The target is a BolA-like protein from Metakinetoplastina.

Target sequence: MFRMTRLRMAITAADIEAKLRNSEKLKPVHGVKVVDVSGGCGSFFNITVTSAAFRDRSLVQQHRLVNEVLKGEIPLIHGFSLTTKVE

Starting nanobody, numbered sequentially along the chain: EVQLVESGGGLVQPGGSLRLSCTASGMILGIIEMGWYRQAPGNQRELAATIDSDGVKTYADSVKGRFTISRDKNTVYLQMNSLKPEDTAVYYCHLLALINSYVSRYYWGQGTQVTVSS

Backbone model:
């Protein structure tokens, strides 16, 4: 599926973490944890985001917001599991 | 275990139509978004169309007016009209689902080939 990712366009946990921490839509970010659970292949990640931007938003809205921030990364990976926290 | 099954691809002449379908199965607490991305040879996967839990639809500019996305429960459809050779690609169903009360997971289907050629 992602034939080019091993040599050219592998997304790392650090790439995703930086994208989330620096997002204007998620400020203020209180915490980000990203773990590559695909054995280092950069194809599947467990993501936890703690942000005040989630306050007064439904769970669906919180997860949709993170999906928007990662829209550029989603086509390059197989997927992720996401947990959101306000504090 | 969540699975996506796509169907409806094929070969069609320019100007023709195809309808793609994708059914999500497994333990899903809620659907946040479903839709279709596509990948032409040598290109990165790109968005074609999405529909969210509120029924809000988003389309790539290249397909607006020609493609219509819809959803019935766990099945998403893409009606593709006025097809052009540049629509040739593997079309991937995607799903963002709540799998429990605080965790969501993103899923891709296996892809279905759409080829538009005379």
């Amino acid at each position: 599926m992602f034939r080019m990712t091993r040599l050219r366009m592998a997304i790392t946990a650090a790439d995703i973490e930086a994208k989330l921490r620096n997002s204007e839509k998620l400020k203020p970010v209180h915490g980000v944890k990203v773990v590559d659970v695909s054995g280092g292949c950069g194809s599947f990640f467990n993501i936890t985001v703690t942000s005040a931007a989630f306050r007064d938003r439904s769970l669906v809205q919180q997860h949709r917001l993170v999906n928007e921030v990662l829209k550029g990364e989603i086509p390059l990976i197989h997927g992720f599991s996401l947990t959101t926290k306000v504090e | 275990e969540v699975q996506l099954v796509e169907s409806g691809g094929g070969l069609v002449q320019p100007g023709g139509s195809l309808r793609l379908s994708c059914t999500a199965s497994g333990m899903i607490l809620g659907i946040i978004e479903m839709g279709w991305y596509r990948q032409a040879p040598g290109n990165q996967r790109e968005l074609a169309a999405t529909i969210d839990s509120d029924g809000v639809k988003t389309y790539a500019d290249s397909v607006k007016g020609r493609f219509t996305i819809s959803r019935d429960k766990n099945t998403v459809y893409l009606q593709m009209n006025s097809l052009k050779p540049e629509d040739t690609a593997v079309y991937y169903c995607h799903l963002l689902a709540l799998i429990n009360s605080y965790v969501s997971r993103y899923y891709w289907g296996q892809g279905t080939q759409v080829t538009v050629s005379s």

All structures here are generated by a model, and every effect on binding is predicted from them, not measured.

The first mutant changes the binder's S to R at position 53, in CDR2, and Y to F at position 106, in CDR3. S53 only grazes target V60 and R64, while Y106 rests on target I74 and F80 and makes a backbone hydrogen bond with F80. The pair is predicted to be tolerated, and the starting design remains the running best. R53 reaches V60. F106 spreads across I74 and I77 through F80 but lacks the backbone bond, so gains and losses may cancel.

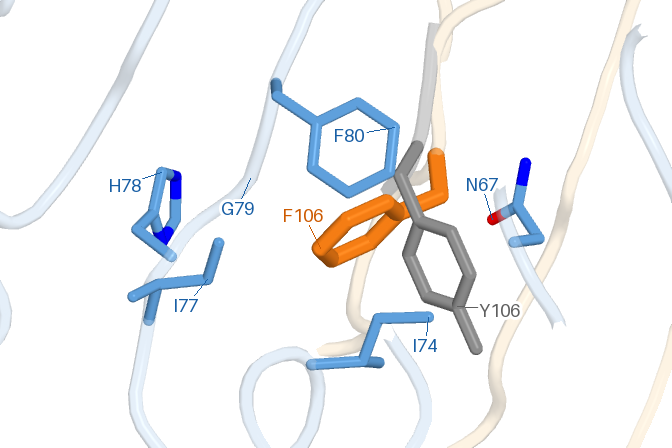
Y to F at position 106 near target I74 and I77 through F80, with the old side chain gray, the new one orange and target residues blue. Each close-up shows one of several predicted models, with close polar atoms joined by dashes; only those that persist from model to model count as bonds in the text.

Two CDR2 replacements follow, D to T at position 52 and S to Y at position 53. D52 forms a salt bridge with target R64, and S53 lies at the edge of contact. The mutant scores level with the running best and is set aside. T52 still touches R64 without the charge pairing, while Y53 and binder L98 meet target V60. That packing may offset the lost bridge.

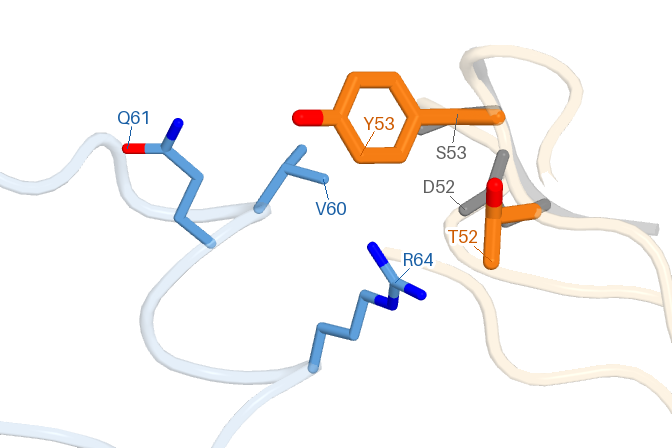
D to T at position 52 and S to Y at position 53, with target V60, Q61 and R64.

Next come I to T at position 32, in CDR1, and R to S at position 105, in CDR3. I32 sits against V60, H63 and R64 on a target helix, and R105 touches target F44 and S81, hydrogen bonding to the latter. The result is predicted to be severely damaging. The model cannot place this mutant reliably, so its contacts are unknown. Both side chains shrink, and either could be responsible.

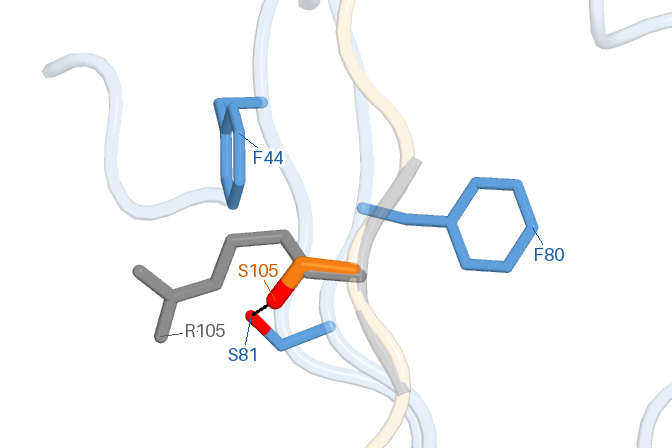
R to S at position 105, with target F44, F80 and S81.

Another mutant combines E to D at position 33, in CDR1, with S to P at position 101, in CDR3. The old residues just brush target N67 and L59, respectively. It scores about the same as the running best and is not kept. D33 has no consistent partner and P101 stays marginally near L59, suggesting that little depends on either side chain here.

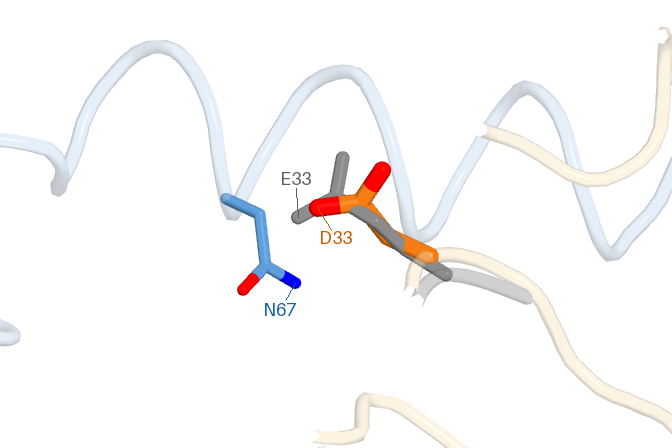
E to D at position 33, with target N67.

D to A at position 52 is tried with L to K at position 96, in CDR3. D52 pairs with target R64, and L96 lies against target N67. This mutant scores below the running best, with no trustworthy binding arrangement. Since the earlier mutant carrying T52 managed without that salt bridge, a lysine charge near the target's hydrophobic surface is a plausible culprit, though the replacements are not separated.

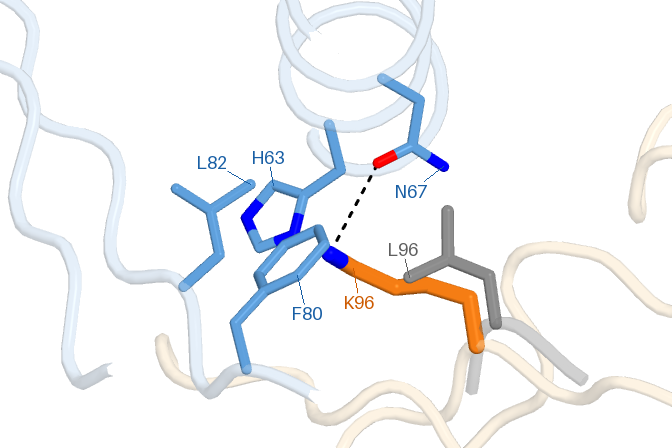
L to K at position 96, with target H63, N67, F80 and L82.

The next replacements are I to M at position 32 and V to N at position 103, in CDR3. I32 contacts the target helix, while V103 skims target H63 and S81 through T83. Together they are predicted to be damaging, and the complex is too uncertain to read contacts from. Each removes a beta-branched side chain, which could loosen the local shape, but the cause is unresolved.

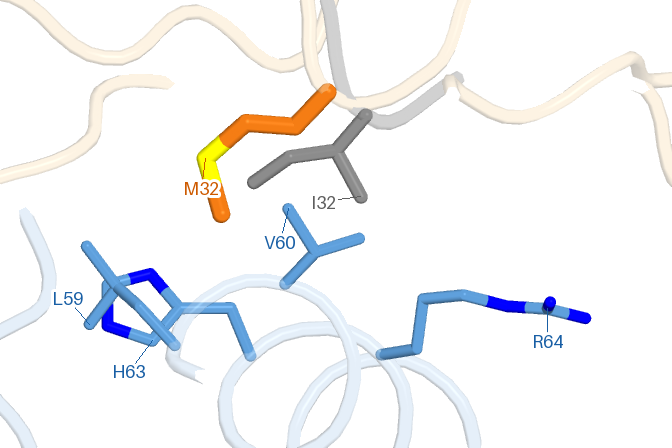
I to M at position 32, with target L59, V60, H63 and R64.

Within CDR3, L to I at position 98 accompanies S to T at position 104. L98 touches target L59. S104 nestles against target H63, hydrogen bonds to it, and pairs its backbone with target L82. The mutant falls below the running best in score and yields no dependable model of the complex. Both replacements add a branch beside the backbone, perhaps where there is no room for one.

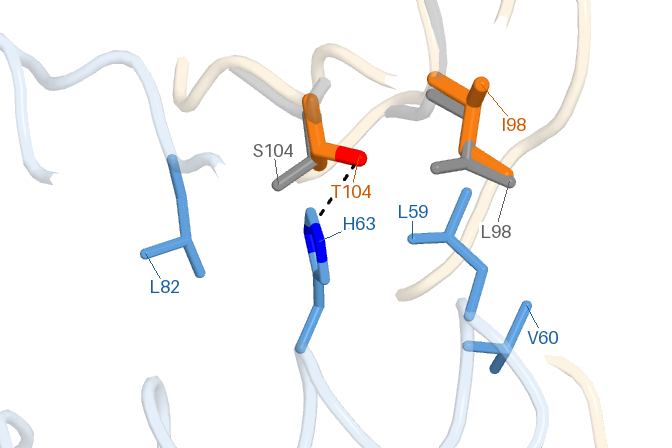
L to I at position 98 and S to T at position 104, with target L59, V60, H63 and L82.

Y to L at position 106 is made alone, replacing the ring that lies on target I74 and F80. It is predicted to be strongly advantageous, and this mutant becomes the running best. L106 keeps those contacts and the backbone bond with F80, and adds I77 and G79. Binder L98 gains target V60 and H63, although I32 leaves V60, R105 leaves F44, and framework W108 loses its bond to the H78 backbone. A smaller side chain probably lets CDR3 settle better along the target strand.

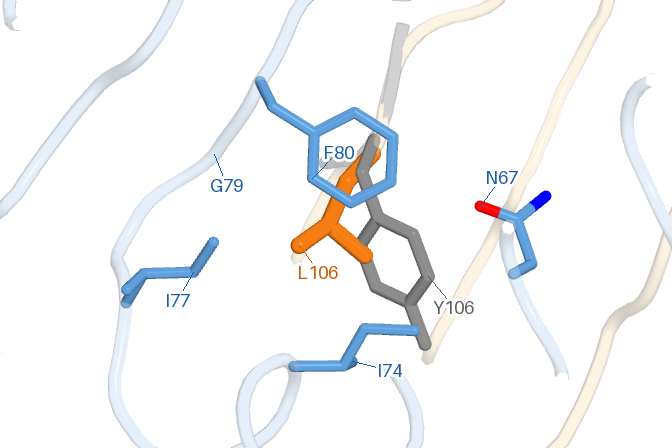
Y to L at position 106, with target N67, I74, I77, G79 and F80.

On that background come L to F at position 96 and Y to E at position 102, both in CDR3. L96 now touches target N67 and F80, while Y102 has only glancing contact with the helix and strand. The mutant scores above the running best and takes its place. F96 extends to target H63 and L82, and E102 stays peripheral. Binder E33 gains a hydrogen bond to N67, and W108 regains its bond to H78. A ring filling the space between helix and strand is the likelier explanation, but it is not tested alone.

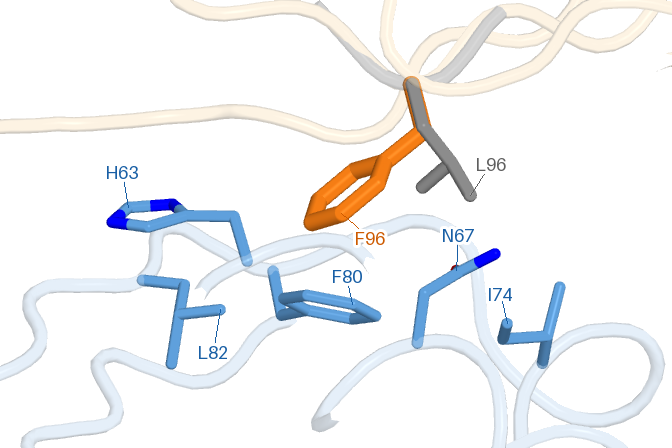
L to F at position 96, with target H63, N67, I74, F80 and L82.

L to F at position 98 is then paired with V to T at position 103. L98 lies on target L59 and H63, and V103 hardly engages the strand. The combination is predicted to be advantageous and is carried forward as the running best. F98 covers V60 as well, and T103 hydrogen bonds to target T83. Binder F96 shifts from H63 to I74, while the I32 contact with R64 and the E33 bond disappear. Broader hydrophobic coverage and the new hydroxyl could both contribute.

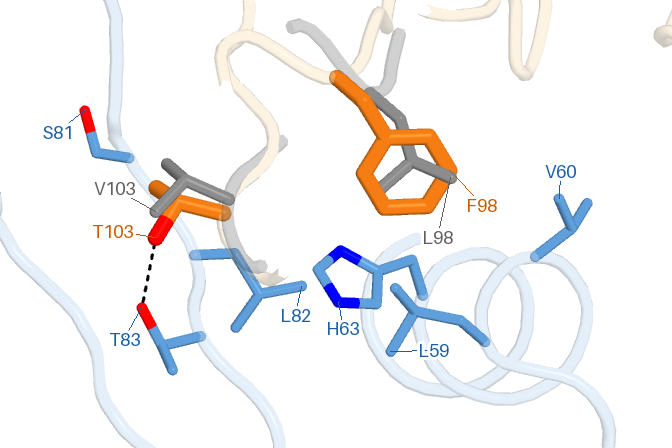
L to F at position 98 and V to T at position 103, with target L59, V60, H63 and S81 through T83.

The following mutant has F to L at position 98 and L to F at position 106. F98 spans target L59, V60 and H63, and L106 sits on target G79 and F80. It scores far below the running best. L98 gives up V60. F106 keeps the backbone bond but trades packing on F80 for I74, and framework R45 loses target P75. A poorly fitting ring at 106 would agree with the earlier gain from replacing tyrosine, though the smaller residue at 98 may share the cost.

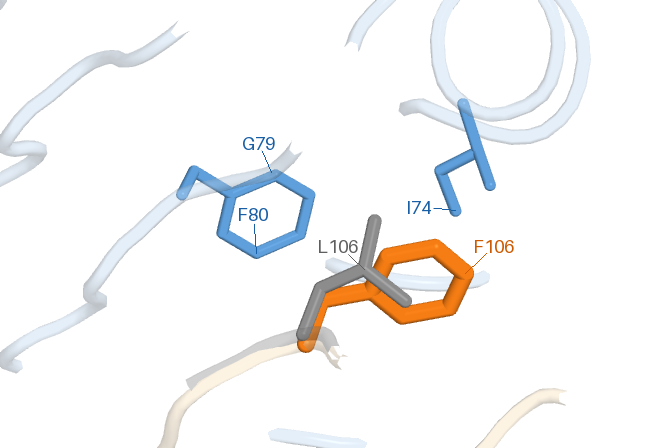
L to F at position 106, with target I74, G79 and F80.

D to V at position 54, in CDR2, comes with F to Y at position 96. D54 makes a salt bridge with target R64, and F96 touches target N67, I74 and F80. The prediction is that this pair is damaging. V54 finds no lasting partner, Y96 loses I74, and binder I32 and E102 slip off target H63 and T83. The missing charge, a hydroxyl in a largely hydrophobic site, or both may account for it.

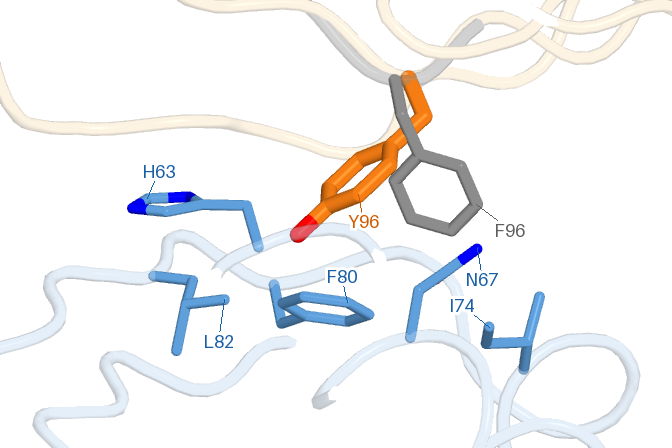
F to Y at position 96, with target H63, N67, I74, F80 and L82.

S to K at position 104 replaces the serine that hydrogen bonds to target H63 and pairs with the L82 backbone. This single replacement is predicted to be highly damaging. K104 retains the backbone pairing and bonds to target T84, but abandons H63. Binder D52 and S53 also lose contacts with target R64, and F96 shifts off N67. The long, charged side chain seems to displace the binder at a spot that suits a small one.

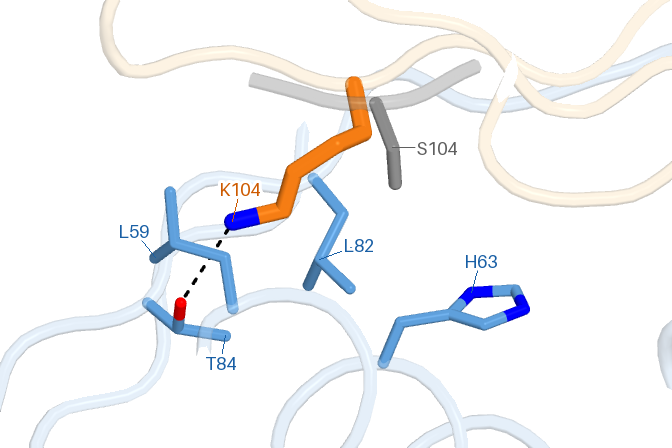
S to K at position 104, with target L59, H63, L82 and T84.

L to N at position 106 puts a polar residue of similar size in place of the leucine on target G79 and F80. The replacement is predicted to be tolerated, and the running best keeps L106. N106 preserves the G79 contact and the backbone pairing, and exchanges packing on F80 for a hydrogen bond to its backbone. Binder R105 loses its bond to S81. Modest size appears to matter more at 106 than hydrophobicity.

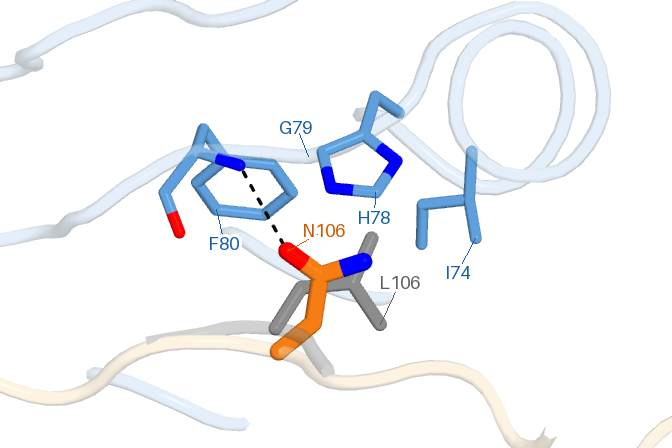
L to N at position 106, with target I74, H78, G79 and F80.

R to G at position 105 removes the side chain that hydrogen bonds to target S81. The mutant scores below the running best. G105 makes only faint contact with F80 and S81, and binder F96 and E102 lose target I74 and T83. Besides forfeiting the bond, glycine may make this strand-pairing stretch too flexible.

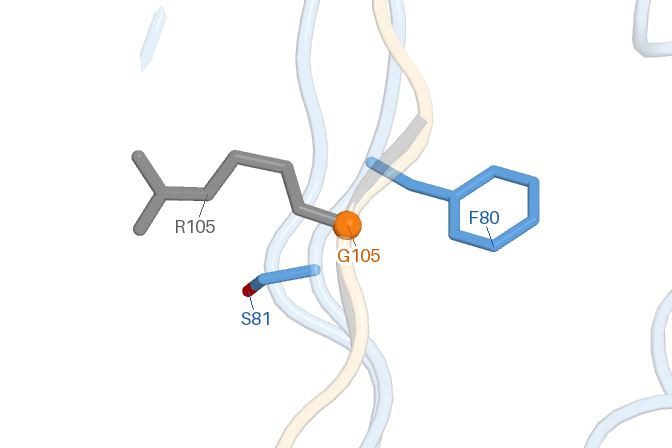
R to G at position 105, with target F80 and S81.

D to S at position 54 is combined with R to H at position 105, replacing the partners of target R64 and S81. This is predicted to be damaging. S54 scarcely reaches R64, H105 touches S81 without a hydrogen bond, and binder E102 leaves T83. Either lost polar interaction could explain the decline.

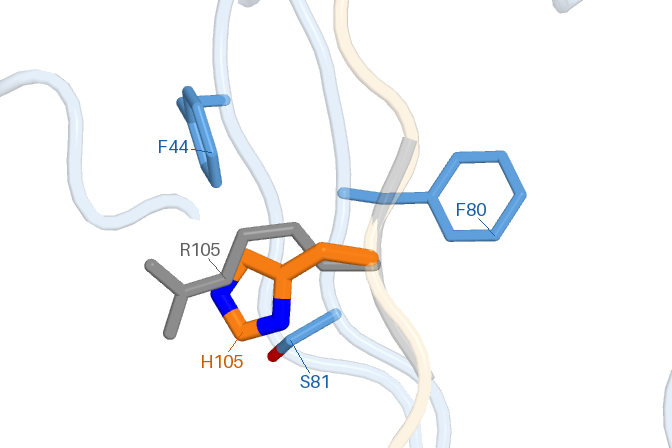
R to H at position 105, with target F44, F80 and S81.

The overall best carries L to F at positions 96 and 98, Y to E at position 102, V to T at position 103 and Y to L at position 106. It scores far above the starting design, and its interface is modelled with confidence.

Final sequence: EVQLVESGGGLVQPGGSLRLSCTASGMILGIIEMGWYRQAPGNQRELAATIDSDGVKTYADSVKGRFTISRDKNTVYLQMNSLKPEDTAVYYCHLFAFINSETSRLYWGQGTQVTVSS

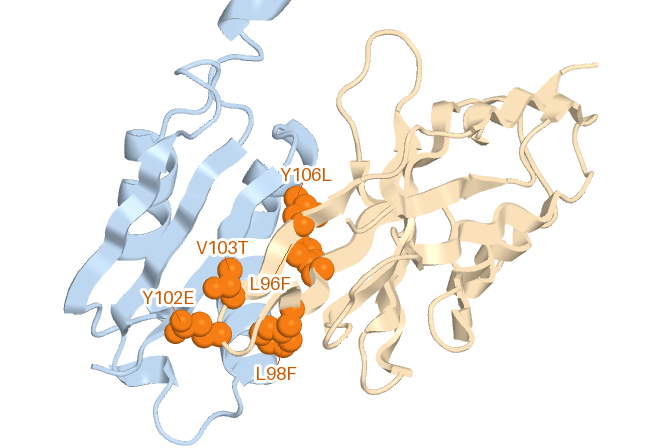
The whole final complex, with the target pale blue, the binder pale orange and side chains that differ from the start as orange spheres.

The predictions favor a CDR3 that runs along the target strand from G79 to T83, with backbone bonds from binder positions 104 and 106 to L82 and F80. Position 106 wants a compact side chain, leucine or asparagine, in preference to an aromatic ring. Position 104 suits a small serine that bonds to target H63, and 105 suits arginine, which reaches S81. Phenylalanines at 96 and 98 cover the space between helix and strand and the target's L59 and V60 patch, and threonine at 103 bonds to T83, though each of these arrives with a second replacement.

Around that core, the favored design keeps binder I32 on target H63 and the aspartates at 52 and 54 beside R64, with the bridge from 52 apparently the more dispensable. Framework Y37, R45 and W108, which are never varied, cover target I74, P75 and H78. The clearest things to avoid are lysine at 104 and glycine at 105. Paired replacements also argue, less firmly, against lysine or tyrosine at 96, threonine at 104, replacing I32 and removing the charge at 54.